# Editing a nanobody against a plant Nudix hydrolase

A tryptophan on a β-strand was the landmark of this site, flanked in sequence by an isoleucine and a methionine and lying near a helix bearing glutamates. The target was a Nudix hydrolase domain-containing protein from Pentapetalae, and the binder was a nanobody of 113 residues. All structures and outcomes here were computed, and none was tested by experiment.

Target sequence: MACMVSRTGRHLQRYNKGCRLVVGCIPYRYKNGSDGAINNELEVLVISSQKSQGMMFPKGGWELDESVDEAASRESLEEAGVLGNVESQLGKWSFKSKSCGIYREGYMFPLLVTEQLEEWPEKNVRQRIWMTVAEAREVCRHGWMKEALDILVDRLKSQQHKEEEEEALDILVDRLKSQQHKEEEEEALDILVDRLKSQQHKEEEEALDILVDRLKSPQHKEEEEEDGVPPPALN

Starting nanobody: QVQLQESGGGLVQAGGSLRLSCAASGNGVKLYVMGWYRQAPGKEREFVAAITLSGNTDYADSVKGRFTISRDNAKNTVYLQMNSLKPEDTAVYYCASLDYGYWGQGTQVTVSS

A model of the two together, with the target as the first chain:
Amino acid sequence: MACMVSRTGRHLQRYNKGCRLVVGCIPYRYKNGSDGAINNELEVLVISSQKSQGMMFPKGGWELDESVDEAASRESLEEAGVLGNVESQLGKWSFKSKSCGIYREGYMFPLLVTEQLEEWPEKNVRQRIWMTVAEAREVCRHGWMKEALDILVDRLKSQQHKEEEEEALDILVDRLKSQQHKEEEEEALDILVDRLKSQQHKEEEEALDILVDRLKSPQHKEEEEEDGVPPPALN
Amino acid sequence: QVQLQESGGGLVQAGGSLRLSCAASGNGVKLYVMGWYRQAPGKEREFVAAITLSGNTDYADSVKGRFTISRDNAKNTVYLQMNSLKPEDTAVYYCASLDYGYWGQGTQVTVSS
């Protein structure tokens, strides 16, 4: 059961050399709910800064009784009502709070959303909305959050590109094995022909028939591509 | 500088429908997130619905399935179609630009029982 009450107070707040430590997440999803095999549109979840201007990503103080991953997950639950997988850190930023002038260090993490709750601690004081990366970049108030978003987008696109390259390589390997299988069938045919001429084996003749049928498959019969011969006219 | 002007409010019987409009005017500013809030007498202003430039929406639980937010980006206009209205929906409805913090003057919606 997710906790339905936000933490308050700062008695467990972490500091480093006088700077308050803040942890936040960029909650994200792919539009189709998958890795984007059909439509890979990245969306991120932004929240209002209460009833003031501007939109932002979930963030809050990092407390002594939790790991940084736990803090990232907790702030996303409390402020945005989402649960998911916290991923590798996007970076660290130092900044001075505009409202009170206190120095802070912020750590930002991707959070791949796996569950969106209908009831959460700050539902009544914050609005949340999914938007495209382009929209989120334009509405975020803080430059360092825009930087974190850019890093996330670059990381996710690099991961997707690598996965697409691996999939394309797997397809090419499968095609090469099919072509190599044809070459092995040709070699087997030559061997079986030689054996038939030197000795007669009934099973080797059956294997030859199978290989010859495969070499004459529709792939060889459907497309004839010859130098200087135009394809048939089609209506 | 952006001005938001609501229209379409009025008196309606319970179970009825109304369509609110919010026209945005002003130079050169894209309004990425537009929304509707409402405030009943003696209560705090509460969220009703929001819509992004690309069409993503969010709704308060109390209005899901009854209200529909939409926008016409060419006209810089946001709409709230309110169906199956209840007396509890009586309030002043405000259009807002959530990204810039602009608010309209409000339009009264009254639902009689």

Residues are numbered sequentially along each chain, without an antibody numbering scheme. A script chose the edits, and each trial was compared with the incumbent, the leading design at that point.

## Trial 1: N56→D

The edit N56→D altered a CDR2 residue that lay against the target's W130 and hydrogen-bonded to its backbone and to E43. The variant ranked far worse and was dropped. It could not be placed reliably on the target. Aspartate has nearly the shape of asparagine but lacks its hydrogen-bond donor, and it probably brought a repulsive negative charge up to E43.

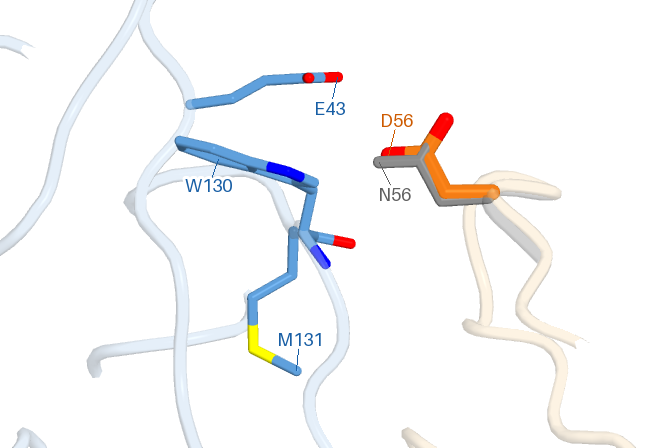
N56→D is overlaid on the earlier pose near E43, W130 and M131, with the old side chain gray, the new one orange and target residues blue. These views use one predicted model apiece and draw its polar contacts as dashes; some don't hold up in repeat predictions, and the text doesn't count them.

## Trial 2: L98→I

In CDR3, L98→I rearranged the branching of a side chain resting on the target's Q127. The swap was predicted to be tolerated, with no real gain, so leucine stayed. Isoleucine kept the Q127 contact and also reached the target's M55. An added contact evidently did not guarantee a better design.

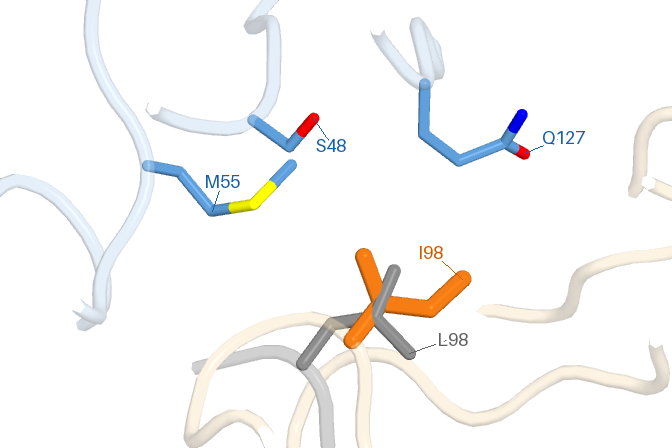
L98→I is shown with target residues S48, M55 and Q127.

## Trial 3: T52→R

T52 in CDR2 sat against the target's I129 and M131, and T52→R made it long and positively charged. Predicted affinity was far lower, and the edit was discarded. No dependable binding arrangement emerged. Arginine was probably too large for this spot, and its charge would have been poorly accommodated between hydrophobic side chains.

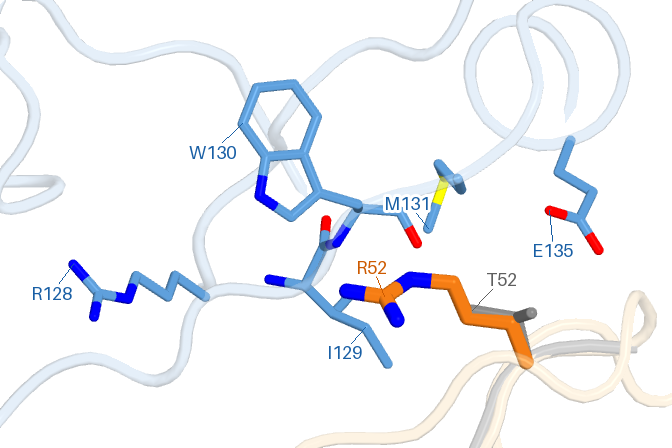
T52→R is overlaid on the earlier pose beside target residues I129, M131 and E135.

## Trial 4: S54→P

The edit S54→P replaced a CDR2 serine that hydrogen-bonded to the target's E135 through both its backbone and its side chain. This was predicted to be severely damaging, and serine was retained. The variant's position on the target was left uncertain. Proline has neither a backbone NH nor a hydroxyl to offer a carboxylate, and its ring may also have distorted the loop.

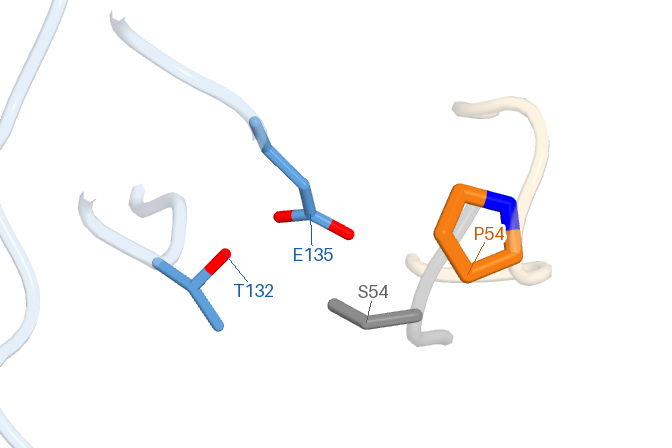
S54→P is shown with target residues T132 and E135.

## Trial 5: D99→E

D99→E lengthened an acidic CDR3 residue that touched the target's V139. The modelled interface improved, and this variant became the incumbent. E99 still met V139, and its backbone now hydrogen-bonded to the backbone of the target's G54. Because that bond involved only main-chain atoms, the extra methylene probably acted indirectly, letting the loop settle differently.

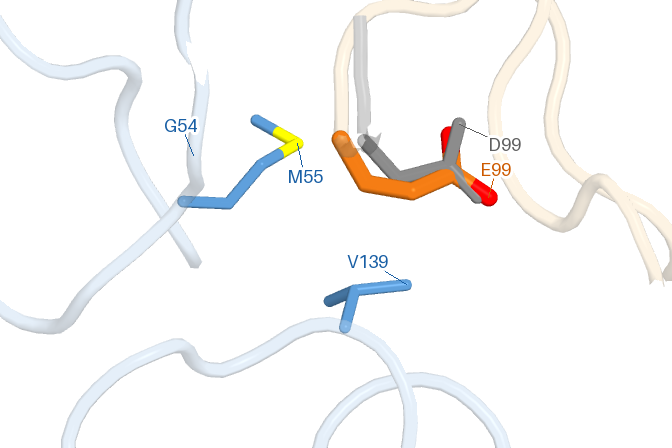
D99→E is shown with target residues G54, M55 and V139.

## Trial 6: L98→Q

With E99 in place, L98→Q put a polar amide where the binder's leucine had leaned on the target's Q127. The design ranked worse, leaving the incumbent unchanged. Q98 only grazed the target's S48, G54, M55 and Q127, and the neighboring E99 lost its contact with V139. A hydrophobic side chain at 98 may have helped seat this part of CDR3.

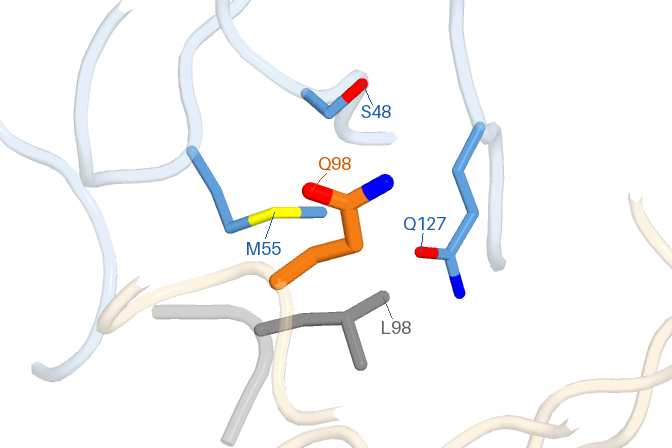
L98→Q is shown with target residues S48, M55 and Q127.

## Trial 7: D58→F

D58 in CDR2 only brushed the target's R128 and I129 before D58→F gave it an aromatic ring. The edit was expected to hurt badly and was not kept. F58 did lie against the target's Q127 and R128, so the contacts alone did not explain the loss. Removing a negative charge near R128 was one possible cost, and accommodating the ring was another.

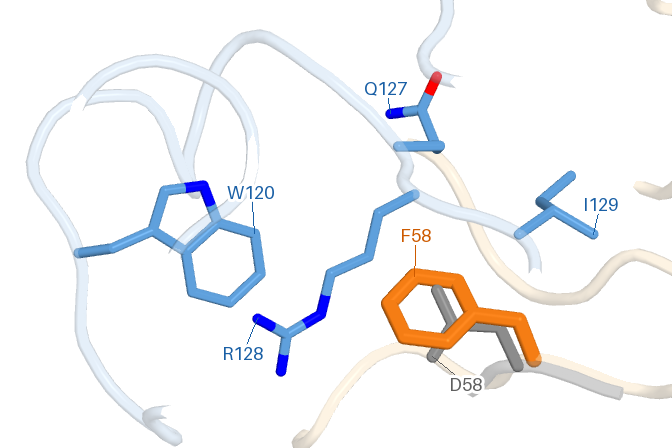
D58→F is shown with target residues W120, Q127, R128 and I129.

## Trial 8: T52→P and L98→R

This trial combined T52→P, at the binder's contact with the target's I129 and M131, and L98→R, at its contact with Q127. Together they ranked far worse, and neither went forward. The prediction gave no trustworthy placement. Proline could have strained CDR2, and arginine could have disturbed a position that had fared better with hydrophobic residues, but their effects could not be separated.

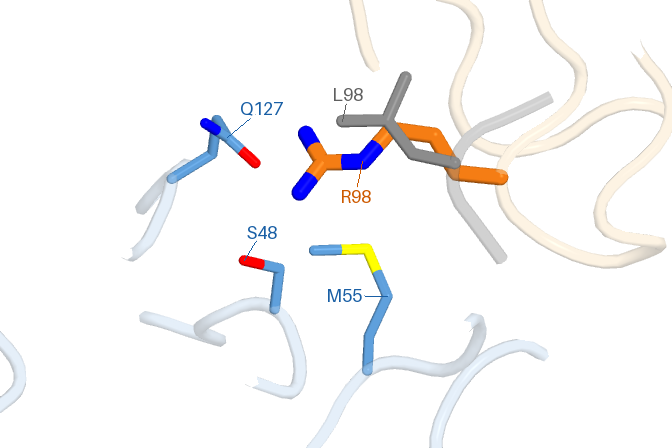
L98→R is overlaid on the earlier pose near target residues S48, M55 and Q127.

## Trial 9: Y32→W

In CDR1, Y32→W enlarged a ring that lay along the target's helix, against E135, E138 and V139. Predicted affinity was lower, so tyrosine remained. Tryptophan touched the same residues, leaving no obvious cause in the contacts. Its bulkier ring may have fitted the helix surface less comfortably.

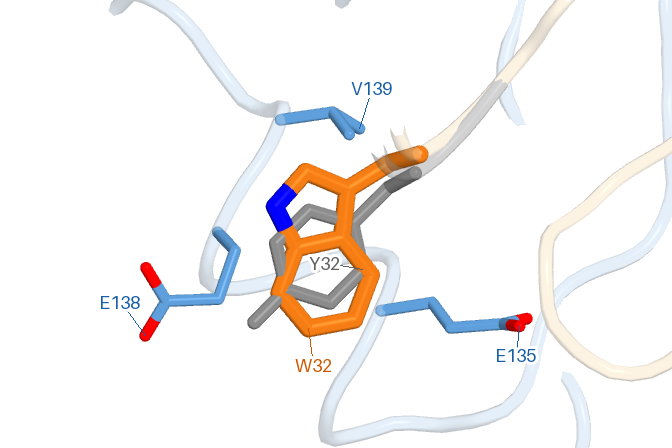
Y32→W is shown with target residues E135, E138 and V139.

## Trial 10: N56→Y

N56→Y placed a large aromatic residue where the binder's asparagine hydrogen-bonded to the target's E43 and the W130 backbone. The modelled interface deteriorated sharply, and the incumbent stood.

Y56 kept a hydrogen bond to E43 and spread over E43, W130, M131 and T132, while the binder's T52 gained a hydrogen bond to the target's E135. The bond to the W130 backbone, however, was gone. Together with the aspartate result, this suggested that the site favored a small neutral amide able to satisfy both partners.

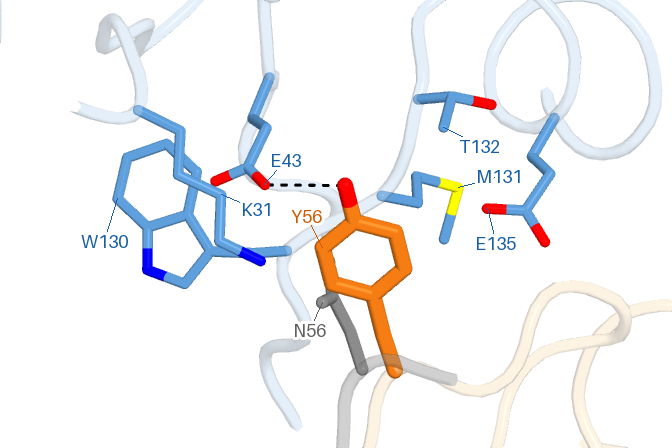
N56→Y is shown with target residues including E43, W130, M131 and T132.

## Trial 11: T52→V and L53→S

T52→V and L53→S changed adjacent CDR2 residues. The threonine had touched the target's I129 and M131, and the leucine had hydrogen-bonded to E135 through its backbone. The pair was predicted to be advantageous, and both edits entered the incumbent.

V52 kept its hydrophobic partners and also touched E135, while S53 now bonded to E135 through its side chain. Valine replaces threonine's hydroxyl with a methyl, plausibly suiting the nonpolar patch, and serine offers a donor to the carboxylate. Neither edit was tested alone, so the credit belonged to the pair.

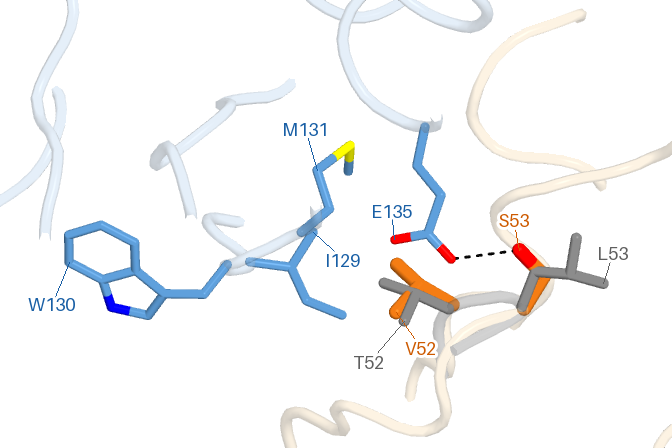
T52→V and L53→S are shown with target residues I129, W130, M131 and E135.

## Trial 12: V33→I

V33→I added a carbon to a CDR1 residue that, in the incumbent, rested on the target's M55. The variant ranked better and became the new incumbent.

I33 touched I129 and M131 as well as M55, probably filling the space among these hydrophobic residues more completely. Elsewhere, the binder's Y100 gained a backbone hydrogen bond to the target's Q53, while framework Y37 lost a hydrogen bond to Q127. Even this small edit appeared to adjust the fit beyond its own position.

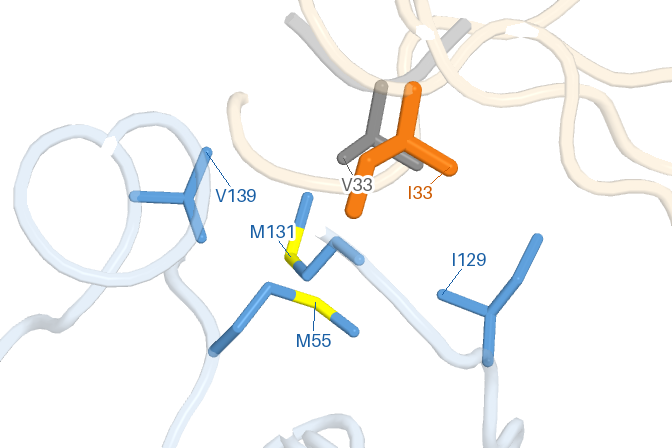
V33→I is shown with target residues M55, I129, M131 and V139.

## Trial 13: M34→L

The next edit, M34→L, concerned a CDR1 residue with no persistent contact with the target. Predicted affinity was essentially unchanged, and methionine was kept. Leucine also stayed clear of the target. This position usually points into the nanobody's core, where a similar hydrophobic residue could plausibly serve equally well.

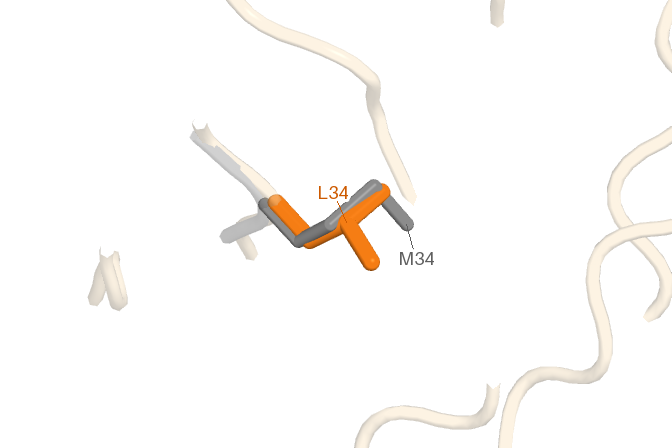
M34→L is shown with no target residue close enough to be drawn.

## Trial 14: D58→E and L98→F

D58→E lengthened the binder's acid that skimmed the target's R128 and I129, while L98→F enlarged its contact residue at Q127. The combination ranked about level with the incumbent and was not adopted. E58 sat more fully against R128 and I129, and F98 still met Q127. Preserving charge at 58 and hydrophobicity at 98 may have explained the tolerance, although opposing effects could have cancelled.

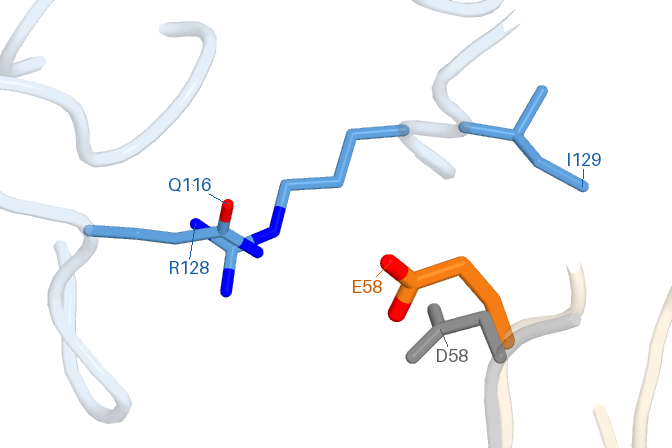
D58→E is shown with target residues Q116, R128 and I129.

## Trial 15: E99→A and Y100→R

E99→A and Y100→R altered neighboring CDR3 residues whose backbones hydrogen-bonded to the target's G54 and Q53, respectively. E99 also touched V139. These edits were expected to hurt, and both were set aside.

A99 still reached V139, but both backbone bonds vanished and R100 made no lasting contact. The binder's I33 lost the target's M55 and M131. In the framework, K64 came near the like-charged target residue K123, while D61 moved away from the target's E118. The spread of changes suggested a shifted fit, which could not be assigned to either edit alone.

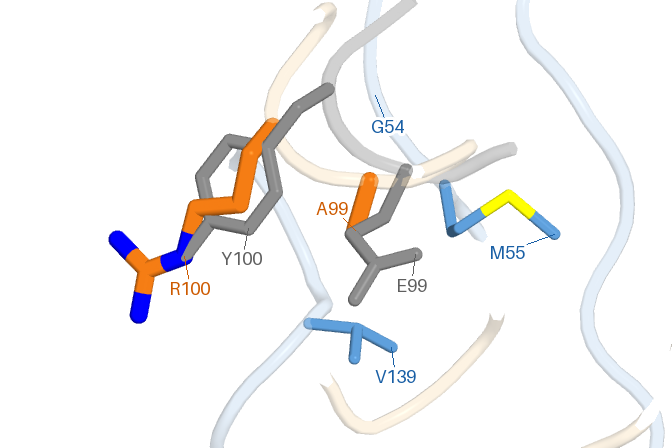
E99→A and Y100→R are shown with target residues G54, M55 and V139.

## Trial 16: E99→L

E99→L made the binder's residue beside the target's V139 hydrophobic, replacing the glutamate whose backbone bonded to G54. Predicted affinity was much lower, and glutamate stayed.

L99 still touched V139 but lost the G54 bond. The binder's Y32, I33 and L98 also lost contact with the target's E135, M55 and Q127, respectively. Aspartate, glutamate, alanine and leucine had all reached V139, yet only glutamate came with the G54 bond, suggesting that loop placement mattered more here than hydrophobicity.

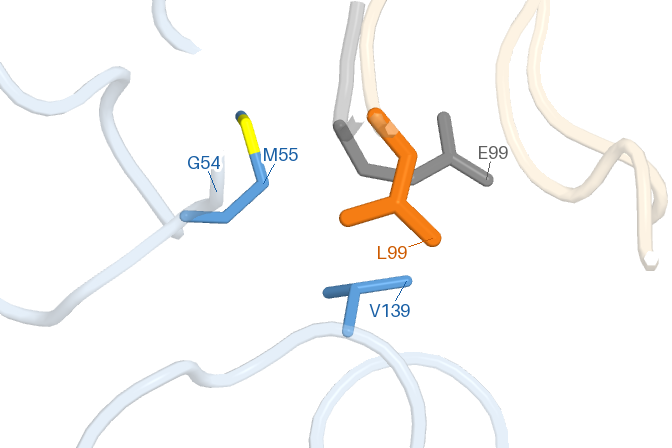
E99→L is shown with target residues G54, M55 and V139.

## The resulting design

The best design overall came from trial 12 and carried V33→I, T52→V, L53→S and D99→E. It ranked far better than the starting nanobody, and its interface was predicted with confidence.

Final nanobody: QVQLQESGGGLVQAGGSLRLSCAASGNGVKLYIMGWYRQAPGKEREFVAAIVSSGNTDYADSVKGRFTISRDNAKNTVYLQMNSLKPEDTAVYYCASLEYGYWGQGTQVTVSS

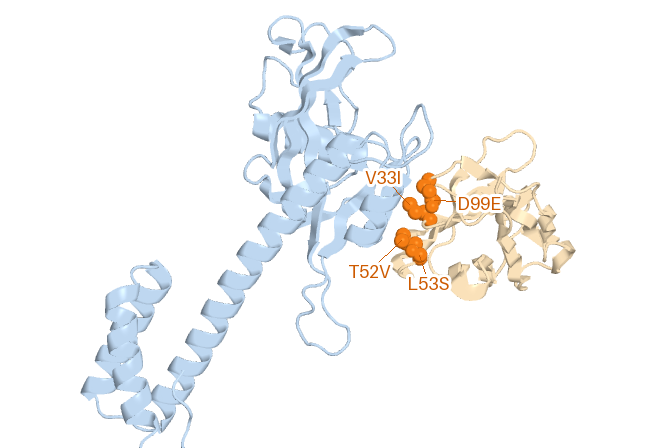
The final complex is shown with the target pale blue, the binder pale orange and side chains that differ from the start as orange spheres.

## What this target wants from a binder

The predictions favored compact hydrophobic side chains over the target's M55, I129 and M131, supplied by binder I33 and V52. Beside that patch they favored small hydrogen-bond donors: S53 and S54 for the target's E135, and N56 for E43 and the W130 backbone. The support for V52 and S53 applied to them as a pair.

Along the target's helix, tyrosine was preferred to tryptophan at binder position 32. In CDR3, the predictions favored a hydrophobic residue at 98 against Q127 and glutamate at 99, with the backbones of 99 and 100 bonded to the target's G54 and Q53. Binder position 58 fared best when acidic. Framework Y37 and F47 also met Q127, and D61 and K64 formed salt bridges with the target's K123 and E118, though none of these framework positions was edited.

The predictions argued against arginine at binder position 52, proline at 54, aspartate or tyrosine at 56, phenylalanine at 58, glutamine at 98 and leucine at 99. Extra contact area was a poor guide on its own, and the favored designs combined close hydrophobic fit with intact hydrogen bonds to the target's backbone.